User: What is the target, and where does the binder sit on it?

Expert: The target is EngB, a probable GTP-binding protein from bacteria. The site is mostly helical, with a short stretch of loop, and mixes aromatic and aliphatic side chains with charges of both signs. All structures and binding changes here are computed predictions, with nothing measured in a lab.

User: The binder is a nanobody, and numbering runs sequentially along each chain.

Target: MEFKKAHFVTGAPSLDVCPDAYYPEICLAGRSNVGKSSLINALVNHKGLARTSNTPGKTQQMNYYLVDDKAYLVDLPGFGYAKVSKKERERWGRDIREYLLERTTLRLVVHLVDIRHKPSKLDEEFFYWLGANRLPFIVVLSKGDKISRNKRQQSKARVKRILDEMNIEVPIVISSVKEDIGTSEVKDLISEFVS

Starting nanobody: QVQLVESGGGSAQPGGSLRLSCAVSGSINDIPAVGWFRQAPGKQRELVARIDLIYGKPNYADSVKGRFTISRDNGWNTVYLQSNSLKPEDSAVYYCNVVLINLGFEDHDEYWGQGTQVTVSS

Co-folded model of the target and the binder:
């Protein structure tokens, strides 16, 4: 894929209203504010394409973008947002689980972690869950420009050890949208999984 | 939805052994932790043993440490509690517990079995 064209297609709150499973799909996951929208925009070189809703109480959705008329990028809602009831969080978790397990065209999960921090308990549970279900994924350590090169390598090694303890071996990419680090490597990995 | 079925309870003499089983139906891959709890008449339910499947070694209550072993059969979705050197104070209803991941949130669902009685003669 060349990542030359992209446009918003739709927002889907659950699997049953996702677009027809015609194109291969890559989804992006991670905690809120981890830089997921910035990464999407950098991948397709389109400022402002991916946006987050600021409306309180609005239902979170999976946002579909068609890239190069060949593949979907699917922006999952951010982990850990707190402004909804426990019942709504439980329903949302079930809807995302259903998408990940049953979406036949899903080829890769791109999971973002802010490089400045140890992966959260939510990140680690997600790694475990992805591995247990044999779902292909990569880890992107975002905001690499915020720490030194030596600290970047320390963070990557920490994530590697966490994944090793779970018997998981997947690519770990350091990225910075601000300094254009790792974007080309993420594109290459995405292109590999959609071919 | 997860369903839990305990078995293996019954009567034992002091110093005897029982092996409790918990059959878990549903998606076992969503379960980061499994455990056994017990409740004697007039007492609160207490943890006996737990496996944290993400990181950890089994964890045991002090009262059963060295006597009980929790384990899991990955091929059969079954959790076991091997209960050796039984004492009268081990008499209780034993419950299997699983915790389900709620993807993206810390508020996990918990599921409990109906319980199996263990009675150790005095």
């Amino acid at each position: 894929m060349e990542f030359k064209k992209a446009h918003f297609v739709t927002g889907a709150p659950s699997l049953d209203v996702c677009p027809d499973a015609y194109y291969p799909e890559i989804c992006l996951a991670g905690r809120s504010n981890v830089g997921k929208s910035s990464l999407i925009n950098a991948l397709v070189n389109h400022k402002g394409l991916a946006r987050t809703s600021n409306t309180p109480g609005k239902t979170q959705q999976m946002n579909y973008y068609l890239v190069d008329d060949k593949a979907y990028l699917v922006d999952l809602p951010g982990f850990g947002y707190a402004k909804v009831s426990k019942k709504e969080r439980e329903r949302w978790g079930r809807d995302i689980r259903e998408y990940l397990l049953e979406r036949t065209t899903l080829r890769l999960v791109v999971h973002l972690v802010d490089i400045r921090h140890k992966p959260s308990k939510l990140d680690e549970e997600f790694f475990y869950w992805l591995g247990a279900n044999r779902l292909p994924f990569i880890v992107v350590l975002s905001k690499g420009d915020k720490i030194s090169r030596n600290k970047r390598q320390q963070s990557k090694a920490r994530v590697k050890r966490i994944l090793d303890e779970m018997n998981i071996e997947v690519p770990i990419v350091i990225s910075s949208v601000k300094e254009d680090i790792g974007t080309s490597e993420v594109k290459d990995l995405i292109s590999e999984f959609v071919s | 939805q997860v369903q839990l079925v305990e078995s293996g309870g019954g009567s034992a003499q002091p110093g005897g052994s029982l092996r409790l089983s918990c059959a878990v139906s549903g998606s076992i891959n969503d379960i980061p932790a499994v455990g056994w709890f017990r409740q004697a008449p007039g007492k609160q339910r207490e943890l006996v043993a737990r496996i944290d499947l993400i990181y950890g070694k089994p964890n045991y209550a002090d009262s059963v440490k060295g006597r009980f072993t929790i384990s899991r059969d990955n091929g059969w979705n079954t959790v076991y509690l091997q209960s050796n050197s039984l004492k009268p104070e081990d008499s209780a209803v034993y419950y299997c517990n699983v915790v389900l991941i709620n993807l993206g949130f810390e508020d996990h669902d918990e599921y409990w079995g109906q319980g199996t009685q263990v009675t150790v003669s005095s």

The first mutation is Gly104→Asn in the binder's CDR3, where glycine makes a backbone-to-backbone hydrogen bond with target Gly80. Where does this variant stand against the start?

Expert: Behind it in predicted binding, so the start remains the current lead. No reliable pose emerges. Glycine may allow a bend or close approach that is harder with a side chain.

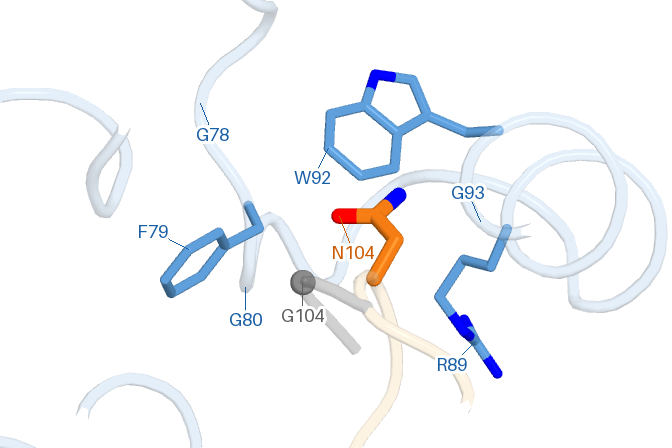
Gly104→Asn near target Phe79, Gly80 and Trp92, with the old residue gray, the new one orange and target residues blue. Throughout, dashed lines are the polar contacts of just the one model drawn; a bond that most other predictions lack is treated as absent in the text.

User: Leu103 in CDR3 rests against target Arg97, Phe126 and Trp129. Does Leu103→Gln make it bind better?

Expert: No, it is predicted to bind far worse, with no dependable placement. A polar amide probably suits those aromatic rings less well than leucine's hydrocarbon.

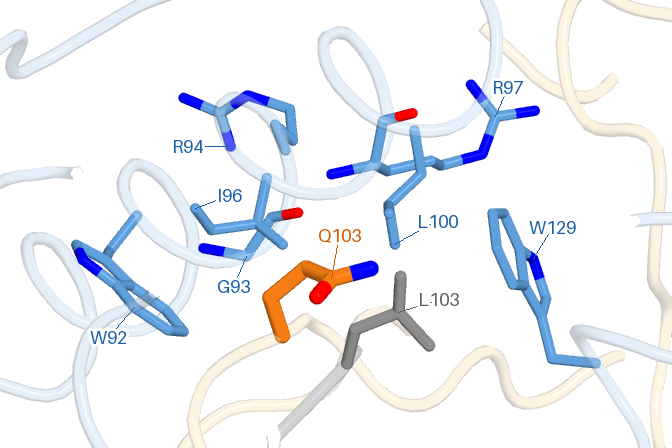
Leu103→Gln laid onto the earlier pose, near target Ile96, Arg97 and Trp129.

User: Next, Asn29→Gly comes with Gly104→Ser. Asn29 in CDR1 touches and hydrogen-bonds to target Ala132 and Asn133, while Gly104 bonds to target Gly80. Does this variant retain less affinity?

Expert: Yes, far less in the prediction, and its pose is uncertain. Losing the asparagine's bonds or the glycine's freedom could each hurt, but their shares cannot be separated.

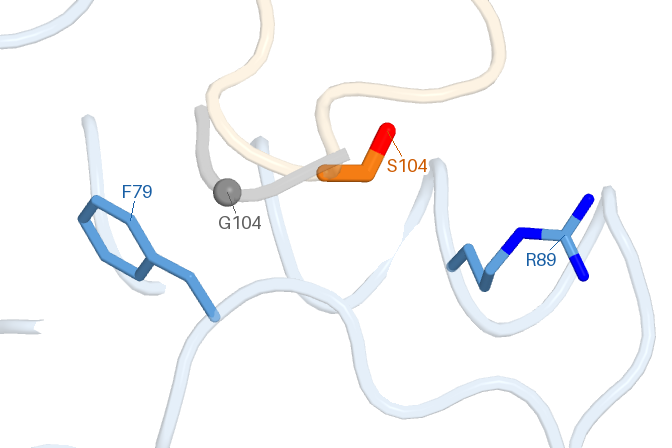
Gly104→Ser laid onto the earlier pose, beside target Phe79 and Arg89.

User: Leu53 in CDR2 only grazes target Tyr128. Is Leu53→Trp a stronger or weaker binder?

Expert: Weaker, as modelled. There is no trustworthy pose to inspect, though the large indole may be hard to fit at this edge of the interface.

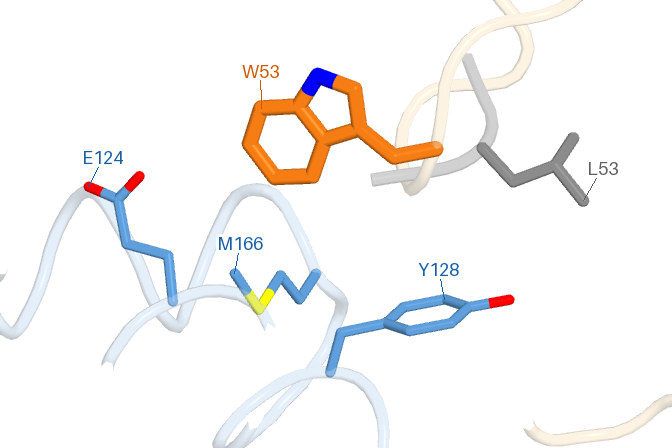
Leu53→Trp laid onto the earlier pose, near target Glu124, Tyr128 and Met166.

User: Characterise the outcome of Leu103→Asp, which replaces the leucine lying against target Arg97, Phe126 and Trp129.

Expert: Greatly impaired predicted binding, without a settled pose. Aspartate could in principle pair with the arginine, but this result and the glutamine one both suggest that the patch needs nonpolar packing.

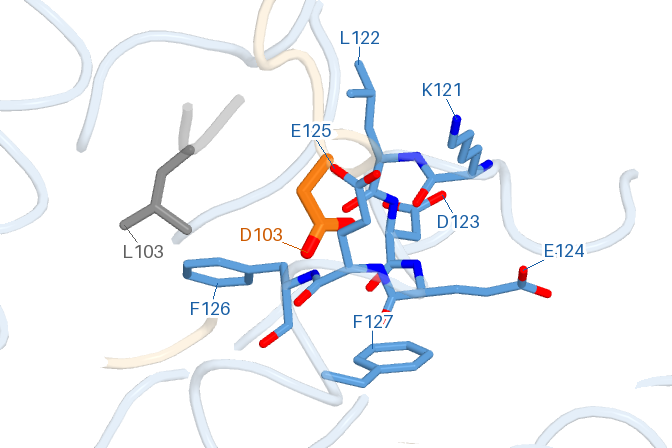
Leu103→Asp laid onto the earlier pose, with target Leu122, Glu125 and Phe126.

User: Val34 in CDR1 has no steady target contact, while Tyr55 in CDR2 hydrogen-bonds to target Glu124 and touches Met166. With Val34→Leu and Tyr55→Phe, is binding tightened or loosened?

Expert: Tightened, by the look of the prediction, and this becomes the current lead. Phe55 gives up the hydrogen bond but lies against target Glu124, Glu165 and Met166, and binder Asp109 gains a salt bridge to target Lys86. Leu34 still makes no steady contact. The gain could come from the ring's packing or from leucine acting within the nanobody.

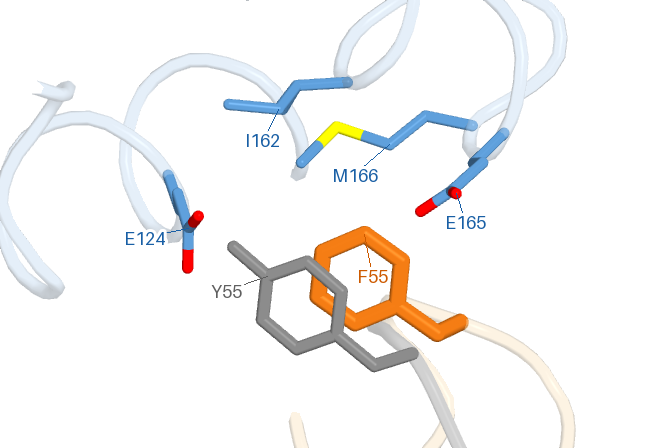
Tyr55→Phe among target Glu124, Ile162, Glu165 and Met166.

User: Binder Asp30 forms a salt bridge with target Arg97 and a hydrogen bond with Trp129. Binder Ile54 sits against target Glu125, Tyr128 and Met166. Where does Asp30→Glu with Ile54→Val stand?

Expert: Far behind the current lead in computed binding, with no reliable pose. Both mutations preserve chemistry, but one adds a carbon and the other removes one, so exact reach may matter at either position.

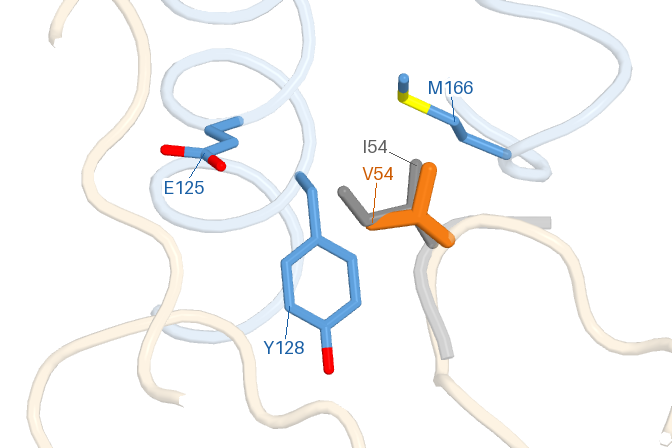
Ile54→Val laid onto the earlier pose, against target Glu125, Tyr128 and Met166.

User: In CDR3, Asn102 brushes target Arg89, Glu90 and Gly93, and Glu106 leans on target Leu122. Does Asn102→Pro with Glu106→Gln improve binding?

Expert: No, predicted binding is far worse, and the placement is unresolved. Proline may force an awkward loop shape, or the glutamate's charge may matter.

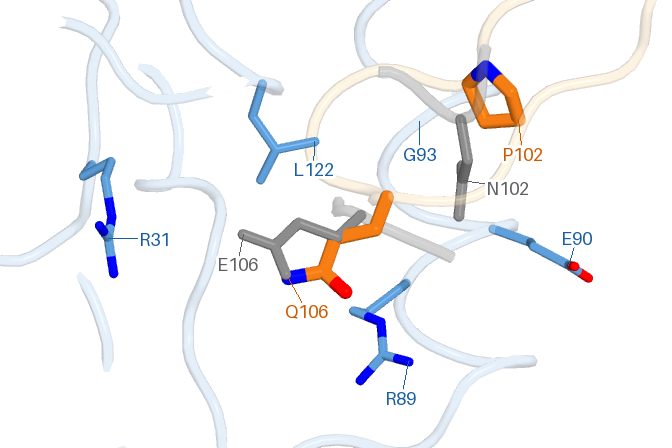
Asn102→Pro and Glu106→Gln near target Arg89, Glu90, Gly93 and Leu122.

User: Ala33 in CDR1 makes no steady contact with the target. Does Ala33→Tyr retain less affinity than the current lead?

Expert: No, it is predicted to hold more, and it is carried forward. Tyr33 lightly touches target Lys121 and Glu125. Binder Phe55 gains contact with target Ile162, while binder Ser27 loses its hydrogen bond to target Arg97. These small shifts do not clearly explain the gain.

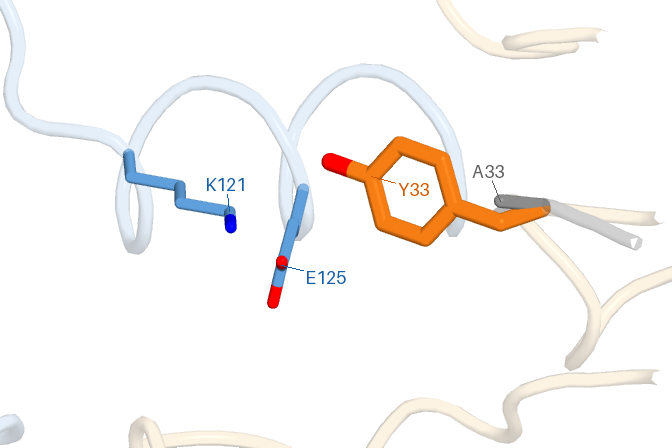
Ala33→Tyr beside target Lys121 and Glu125.

User: Phe105 in CDR3 nestles against target Tyr81, Arg89 and Trp92, and Glu106 against target Leu122. Is Phe105→Glu with Glu106→Asp stronger or weaker?

Expert: Much weaker, as computed, and no convincing pose is found. A charge may be costly beside those aromatic rings, or the shorter aspartate may fail to reach the leucine.

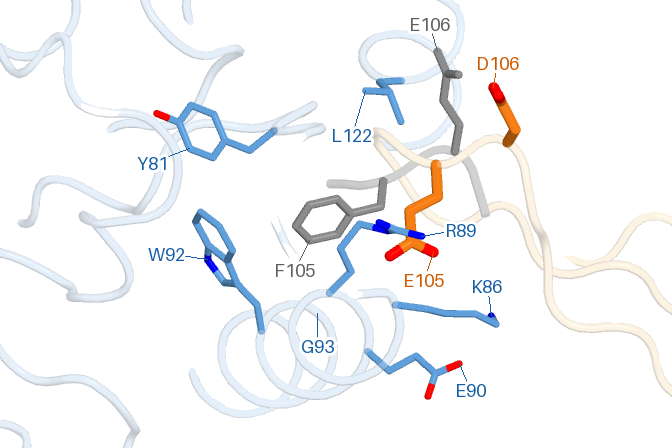
Phe105→Glu and Glu106→Asp laid onto the earlier pose, near target Tyr81, Arg89, Trp92 and Leu122.

User: Pro32 in CDR1 rests on target Tyr128. Characterise the outcome of Pro32→Lys.

Expert: Improved predicted binding, making this the current lead. Lys32 lies along target Glu125 and forms a salt bridge with it. That pairing plausibly outweighs what is lost: binder Ile31's backbone hydrogen bond and Leu53's packing, both with target Tyr128, and binder Phe55's contact with target Ile162.

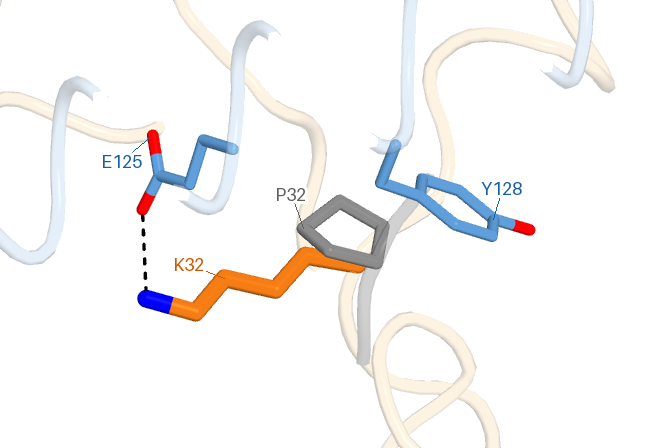
Pro32→Lys beside target Glu125 and Tyr128.

User: Binder Asp30 still bonds to target Arg97 and Trp129, and Gly104 to target Gly80. With Asp30→Leu and Gly104→Thr, is binding tightened or loosened?

Expert: Greatly loosened, according to the prediction. Leu30 touches target Trp129 but makes neither the salt bridge nor the hydrogen bond. Thr104 keeps the backbone bond and adds packing against target Phe79, Gly93 and Ile96. The missing aspartate is a likely cause, though threonine may also strain the loop.

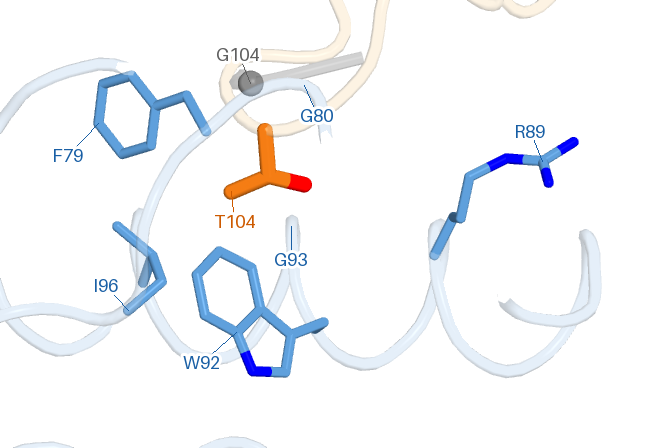
Gly104→Thr among target Phe79, Gly80, Gly93 and Ile96.

User: Asp30→Gly replaces that same partner of target Arg97 and Trp129, and Leu53→Tyr changes a residue skimming target Tyr128. Where does the pair stand?

Expert: Far behind the current lead in modelled binding. Gly30 scarcely reaches target Trp129, and Tyr53 makes a backbone hydrogen bond with target Tyr128. Binder Asn29 trades its contacts with target Asn133 for a backbone hydrogen bond with Trp129. The new bonds apparently cannot replace the aspartate's, although tyrosine's bulk could contribute too.

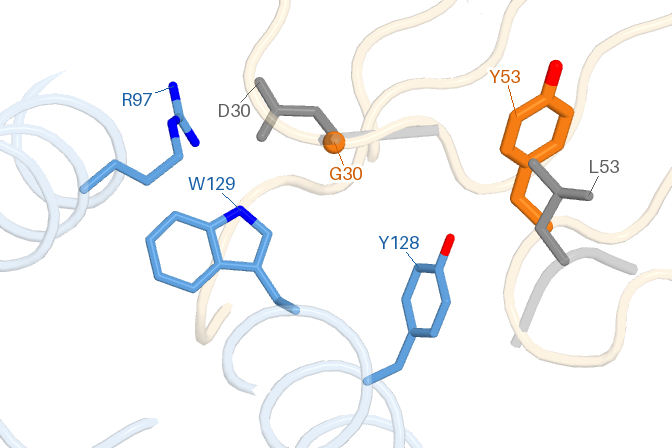
Asp30→Gly and Leu53→Tyr near target Arg97, Tyr128 and Trp129.

User: In CDR3, Asp107 touches target Lys86 and forms a salt bridge with Arg89, while His108 hydrogen-bonds to target Glu125. Does Asp107→Trp with His108→Lys bind better?

Expert: No, it is expected to bind far worse. The pose shifts, with Trp107 against target Glu90 and Gly93 and Lys108 lacking a steady partner. Binder Phe55 and Phe105 find new contacts, but Phe55 leaves target Glu165 and Met166, and Gly104 loses its bond to target Gly80. The original polar pair may help hold the loop in place.

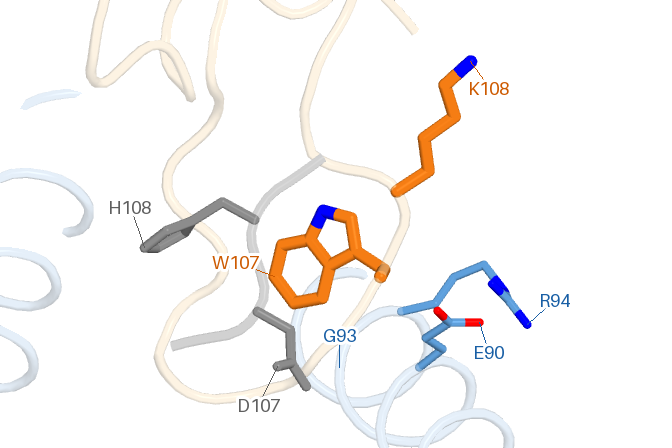
Asp107→Trp and His108→Lys near target Glu90, Gly93 and Arg94, with the old binder laid onto the new pose.

User: Does Asp107→Tyr alone, replacing that contact with target Lys86 and Arg89, retain less affinity?

Expert: Yes, it retains less predicted affinity. Tyr107 finds no steady contact, and binder Asp30 loses its packing against target Arg97. This single mutation suggests that an acid suits that basic patch.

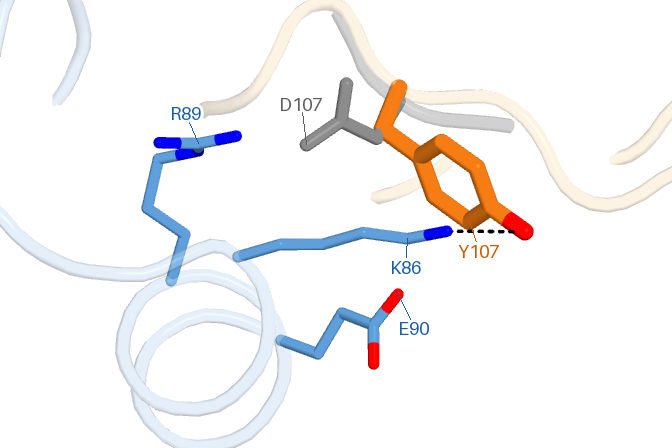
Asp107→Tyr near target Lys86, Arg89 and Glu90.

User: Binder Leu53 just reaches target Tyr128, and Asn102 brushes target Glu90, Gly93 and Glu125. Is Leu53→Ile with Asn102→Thr stronger or weaker?

Expert: Much weaker in the prediction. Ile53 settles against target Tyr128, Thr102 grazes target Gly93, and binder Phe55 loses target Glu165. The contacts do not explain so large a drop. Both new side chains branch next to the backbone, which might disturb their loops.

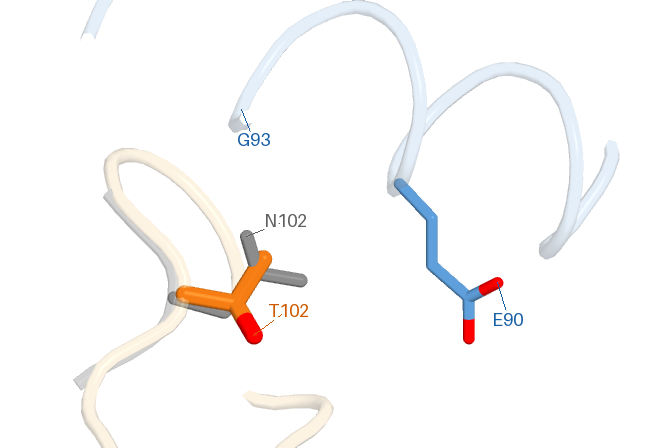
Asn102→Thr beside target Glu90 and Gly93.

User: Binder Phe55 lies against target Glu124, Glu165 and Met166, and Phe105 against target Gly80, Arg89 and Trp92. Characterise Phe55→Tyr with Phe105→Thr.

Expert: Improved computed binding, and both mutations are kept. The restored Tyr55 hydrogen-bonds to target Glu124, Thr105 rests on target Arg89, and binder Asn29 loses its hydrogen bond to target Asn133. Either mutation could supply the gain, but position 105 apparently does not need a ring.

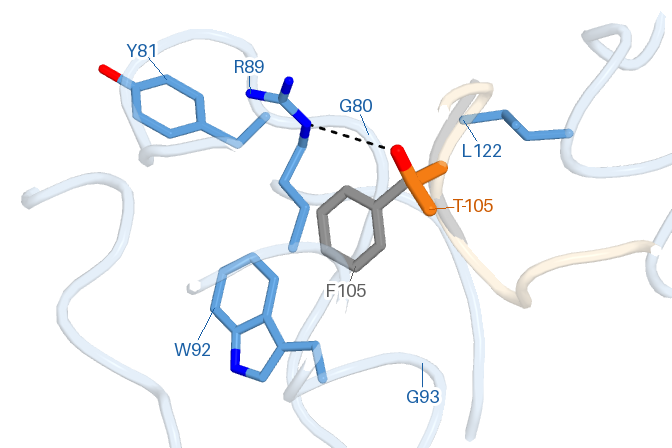
Phe105→Thr near target Gly80, Tyr81, Arg89 and Trp92.

User: Which design is best overall?

Expert: That last variant, predicted to bind far better than the start and with a confidently modelled interface. It carries Pro32→Lys, Ala33→Tyr, Val34→Leu and Phe105→Thr, with position 55 back at tyrosine.

Final nanobody: QVQLVESGGGSAQPGGSLRLSCAVSGSINDIKYLGWFRQAPGKQRELVARIDLIYGKPNYADSVKGRFTISRDNGWNTVYLQSNSLKPEDSAVYYCNVVLINLGTEDHDEYWGQGTQVTVSS

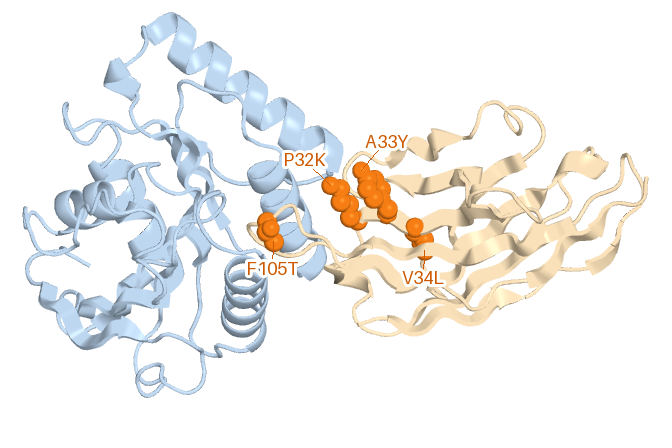
The whole final complex, with the target pale blue, the binder pale orange and side chains that differ from the start as orange spheres.

User: What does this target want from a binder?

Expert: The predictions favor a nonpolar centre surrounded by matched polar groups. Binder Ile54, Ile101 and Leu103 cover the patch formed by target Phe126, Tyr128 and Trp129, with the clearest evidence for leucine at 103. Around them, the favored pairings are binder Asp30 with target Arg97 and Trp129, Asp107 with target Arg89, Lys32 and His108 with target Glu125, and Tyr55 with target Glu124. Binder Tyr33 helps for unclear reasons, while Leu34 and Thr105 are supported only alongside other mutations.

The predictions disfavor polar residues at binder position 103, aromatics at 107, tryptophan at 53 and replacing Gly104. Every variant that changes Asp30, Asn102 or Glu106 also fares far worse, so these are safest kept, though none is changed on its own.